Substitutions in a minibinder against ribosomal protein uS9

Target, small ribosomal subunit protein uS9 from Gammaproteobacteria: MAKKLEQSLGTGRRKSSSARVFLRPGKGSITVNDRSLDNFFGRETDRMVVMQPLVLLDVVNKFDILATIKGGGTTGQAGALRHGITRALIKYEKEQEGSENGYGSWHKALKTAGFVTRDPREVERKKVGRHKARKNIQFSKR

Starting binder, 66 residues: GSKELEEMLKEMKEQFKGYDEKAEKLFDKVEEARKKGDTREYYYFFIKLFLYLKNKGYFKFFYFLQ

The site centered on the target's helical surface from E44 to L56, where nonpolar M48, V55 and L56 lay among polar E44, R47 and Q52. The binder laid its third helix along this surface, while its tail reached target T45 and R82. All structures here were computed, and the binding outcomes were judged from those models without any measurement. Each trial was built on and compared with the incumbent, the best design up to that point. Substitutions always refer to the binder.

Trial 1. L5R+I47A. L5, in the first helix, grazed target E44, while I47, in the third, packed against target M48, M51, Q52 and V55. The pair was predicted to diminish binding sharply and was dropped. The variant could not be placed on the target with confidence. Alanine probably left a hole in the middle of the interface, although the new arginine may have shared the blame.

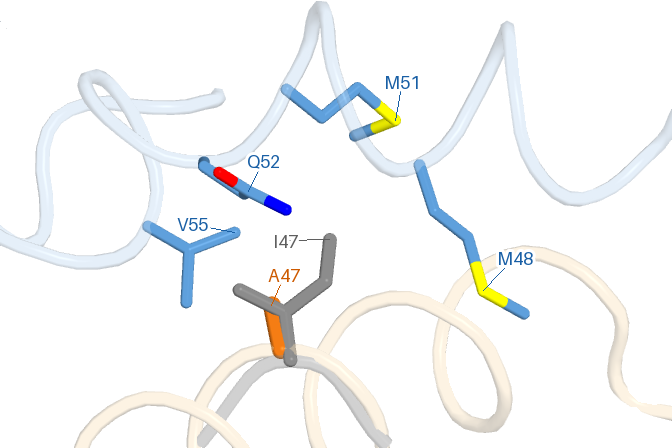
I47A laid onto the earlier pose near target M48, M51, Q52 and V55, with the old side chain gray, the new one orange and target residues blue. Each close-up shows one of several predicted models, with close polar atoms joined by dashes; the description keeps to bonds found in a majority of the models.

Trial 2. L5V+I47L. The same two residues were replaced, one at the edge by target E44 and one over the M48 to V55 patch. The result was a predicted loss, so the starting design stayed. V5 packed on target E44, and L47 kept Q52 and V55 but traded M48 and M51 for L56 and F115. The binder shifted, gaining a salt bridge from its R40 to target D58 but losing the hydrogen bond from its Y43 to target R47. Leucine's different branching may have fitted poorly, though neither substitution was tested alone.

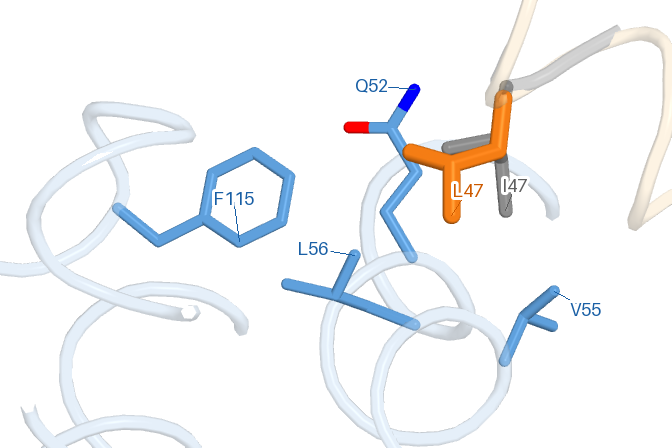
I47L with target Q52, V55, L56 and F115, the old binder laid onto the new pose.

Trial 3. Y43E. This third-helix tyrosine packed on target E44 and M48 and hydrogen-bonded to R47. The variant was predicted to bind far more tightly and became the incumbent. In a shifted pose, E43 formed a salt bridge with target R47 and still lay against M48. Pairing with the arginine apparently outweighed any repulsion from nearby target E44.

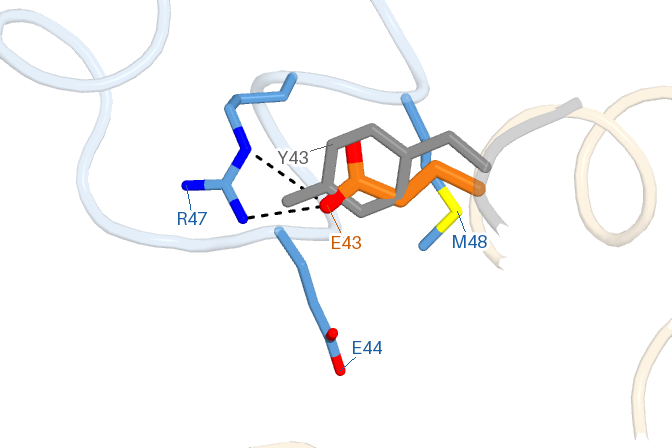
Y43E with target E44, R47 and M48, the old binder laid onto the new pose.

Trial 4. E11Q. E11, in the first helix, had no steady contact with the target. Predicted binding was essentially unchanged, and the incumbent stood. The pose moved, but glutamine found no partner either, suggesting that this charge mattered little.

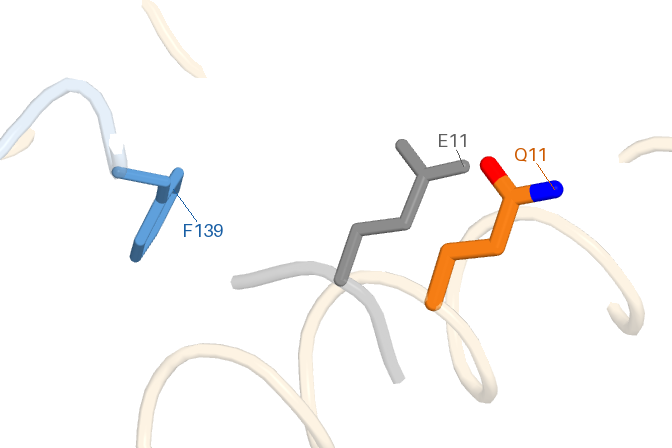
E11Q shown with target F139.

Trial 5. Y19M+E43A. Loop residue Y19 had no lasting target contact, whereas E43 paired with target R47 and packed on M48. A large predicted loss followed, and the pair was discarded. The binder shifted, M19 made no steady contact, and A43 only brushed target M48. The missing salt bridge was the likeliest cause, but a contribution from Y19M could not be excluded.

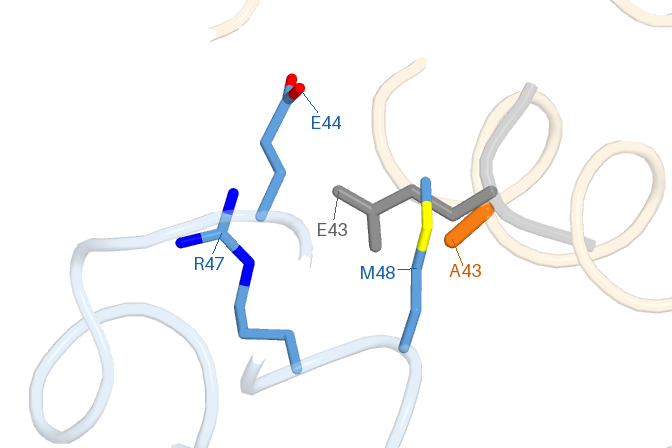
E43A shown with target E44, R47 and M48.

Trial 6. L65F. In the tail, L65 packed on target T45 and M48, and its backbone hydrogen-bonded to Q52 and R82. Phenylalanine was predicted to diminish binding and was not kept. It retained target T45 and M48 and added V49, but both hydrogen bonds disappeared. Accommodating the ring probably drew the backbone away from its partners.

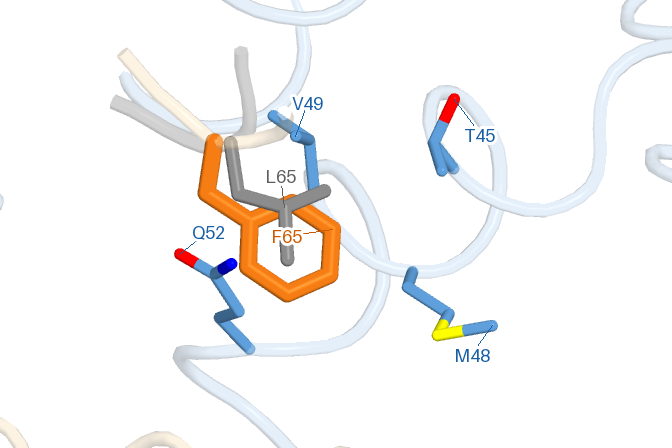
L65F shown with target T45, M48, V49 and Q52.

Trial 7. Y44F+Y58F. Y44, in the third helix, packed on target V55, and loop residue Y58 had no steady partner. Removing both hydroxyls left predicted binding about level, so neither substitution was adopted. With a shift in pose, F44 touched target V55 and V60, while F58 stayed unengaged. The ring at binder position 44 seemed sufficient for these nonpolar neighbors.

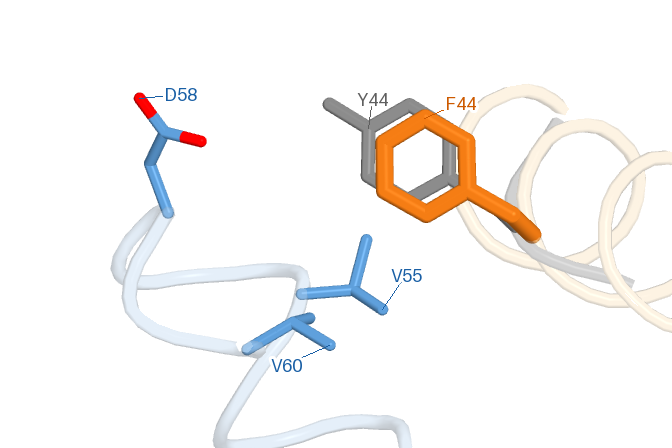
Y44F shown with target V55, D58 and V60.

Trial 8. R40N. R40, in the third helix, only skimmed target D38. The prediction hardly changed, and arginine stayed. The pose shifted and N40 had no steady contact, so the glancing encounter between opposite charges had probably been worth little.

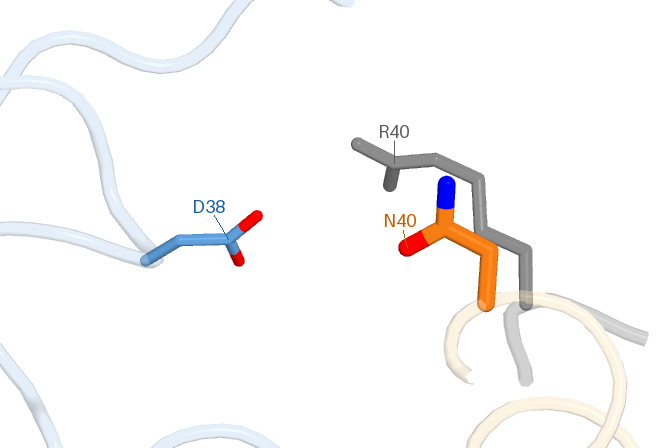
R40N shown with target D38.

Trial 9. F59L. This loop phenylalanine lightly touched target N136 and I137. Leucine was predicted to bind about as well and was not carried forward. It made no consistent contact, which suggested that the ring had contributed little there.

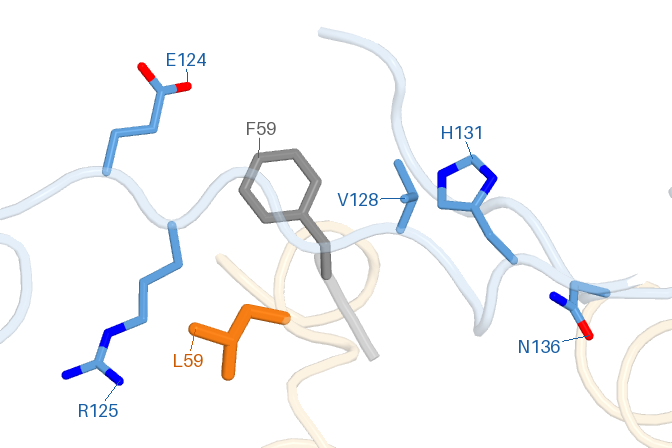
F59L shown with target E124, R125, V128, H131 and N136.

Trial 10. F59L+F64L. F59 grazed target N136 and I137, and F64, in the tail, packed on target T45. There was neither a predicted gain nor a loss, and the incumbent remained. L59 brushed target E124 and K127, L64 brushed T45 and V49, and binder S2 gained hydrogen bonds to target E44. Either the two rings were dispensable or the new bonds made up for them.

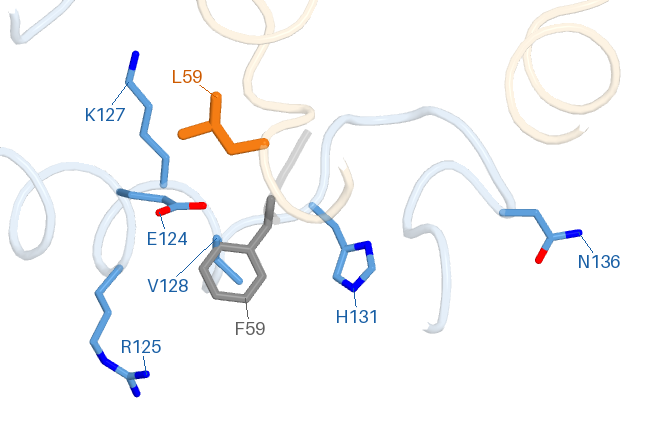
F59L shown with target E124, R125, K127, V128, H131 and N136.

Trial 11. E43L. The glutamate bridged to target R47, rested on M48 and sat close to E44. With leucine, the design was predicted to bind more weakly, so E43 stayed. L43 packed on target M48 and M51 in a shifted pose, and binder Y44 gained a hydrogen bond to target D58. These evidently failed to replace the salt bridge, in keeping with the poorer predictions for the tyrosine and alanine designs.

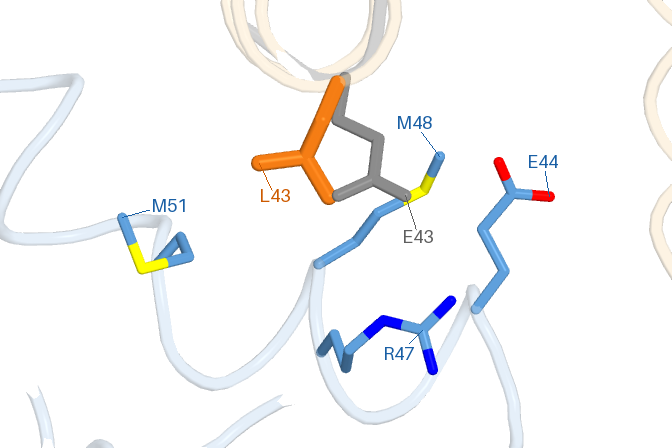
E43L shown with target E44, R47, M48 and M51.

Trial 12. Q15A+F59L. Q15, in the first helix, just reached target F139, and F59 just reached N136 and I137. Predicted binding held steady, and both original residues were retained. Neither replacement made a lasting contact, so these light touches near the target's C-terminus appeared expendable.

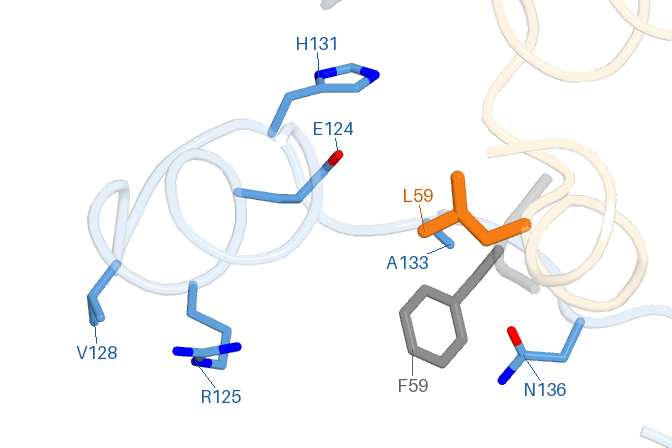
F59L shown with target E124, R125, V128, H131, A133 and N136.

Trial 13. L51V. L51, in the third helix, packed on target L56. This substitution brought a large predicted loss and was rejected. V51 still touched target L56, and the shifted binder even added packing on target M48, A113 and I137, so the contacts did not explain the result. Valine is shorter and less favorable in helices, and either property could have mattered.

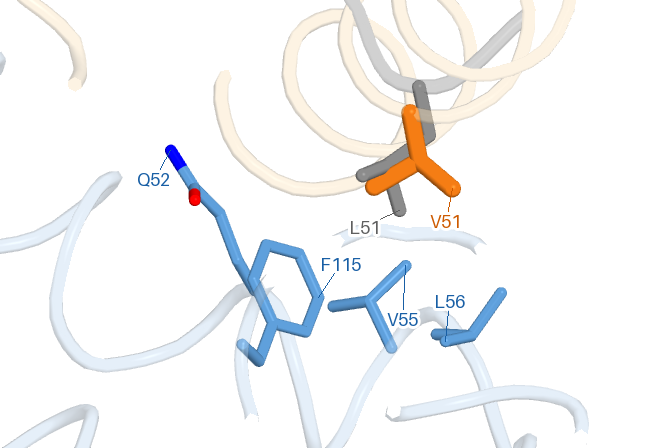
L51V shown with target Q52, V55, L56 and F115.

Trial 14. G57L. G57 lay in the loop after the third helix, without a steady target contact. Leucine there was predicted to diminish binding, and glycine was kept. The pose shifted, but L57 gained no partner, leaving no direct explanation at the interface. The turn may have needed a backbone shape that glycine adopts more easily.

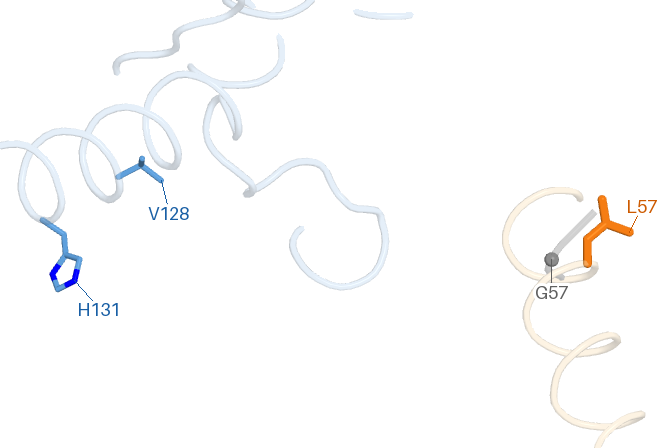
G57L shown with target V128 and H131.

Trial 15. K54R. K54, late in the third helix, hydrogen-bonded to the backbone of target A113. The exchange was neutral for predicted binding, and lysine remained. Arginine preserved the bond and added packing on target A113, so either long, basic donor seemed adequate.

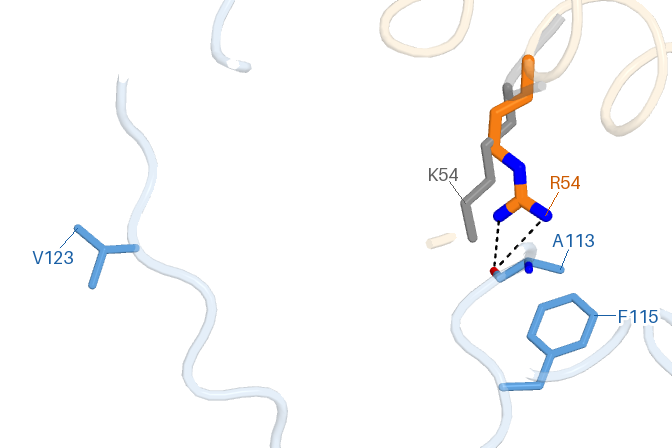
K54R shown with target A113, F115 and V123.

Trial 16. I47V+F50Y. In the third helix, I47 packed on target M48, M51, Q52 and V55, and F50 on Q52. Together the substitutions were predicted to boost binding, and this design became the incumbent. V47 gave up target M51 but held the other three, Y50 stayed on Q52, and binder Y42 regained packing on target M48. Valine keeps isoleucine's beta branch in a smaller side chain, which may have let the helix settle, and tyrosine may have suited the polar surroundings. Their contributions could not be separated.

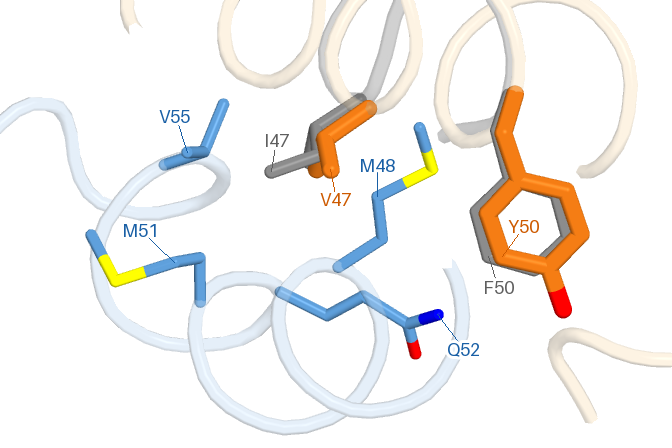
I47V+F50Y shown with target M48, M51, Q52 and V55.

The best design overall carried Y43E+I47V+F50Y. It had a confidently modelled interface and was predicted to bind far more tightly than the start.

Final binder: GSKELEEMLKEMKEQFKGYDEKAEKLFDKVEEARKKGDTREYEYFFVKLYLYLKNKGYFKFFYFLQ

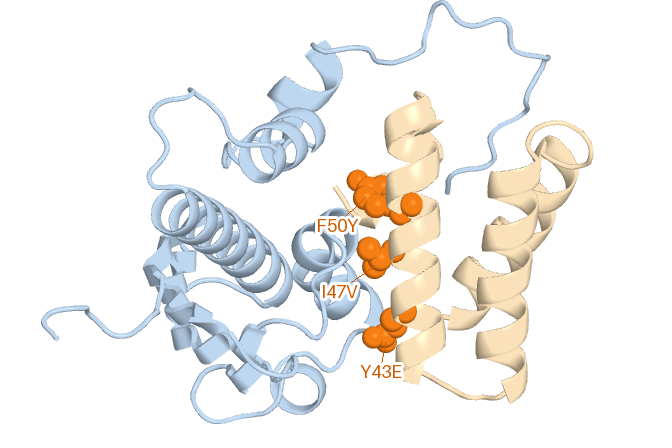
The whole final complex, with the target pale blue, the binder pale orange and the side chains that differ from the start as orange spheres.

For this target, the predictions favored a helix covering M48, Q52, V55 and L56, with a glutamate at binder position 43 to pair with target R47. They favored a beta-branched nonpolar residue at binder position 47, best as valine alongside Y50, and leucine at 51 against target L56. Beyond that core, they supported lysine or arginine at binder position 54 for the backbone of target A113, glycine at 57, and leucine at 65 with its backbone bonded to target Q52 and R82. Substitutions at binder positions 11, 15, 40, 44, 58, 59 and 64 made little predicted difference. The models argued against uncharged residues at 43, valine at 51, leucine at 57 and phenylalanine at 65, and less certainly against alanine or leucine at 47, which were only tried alongside another substitution.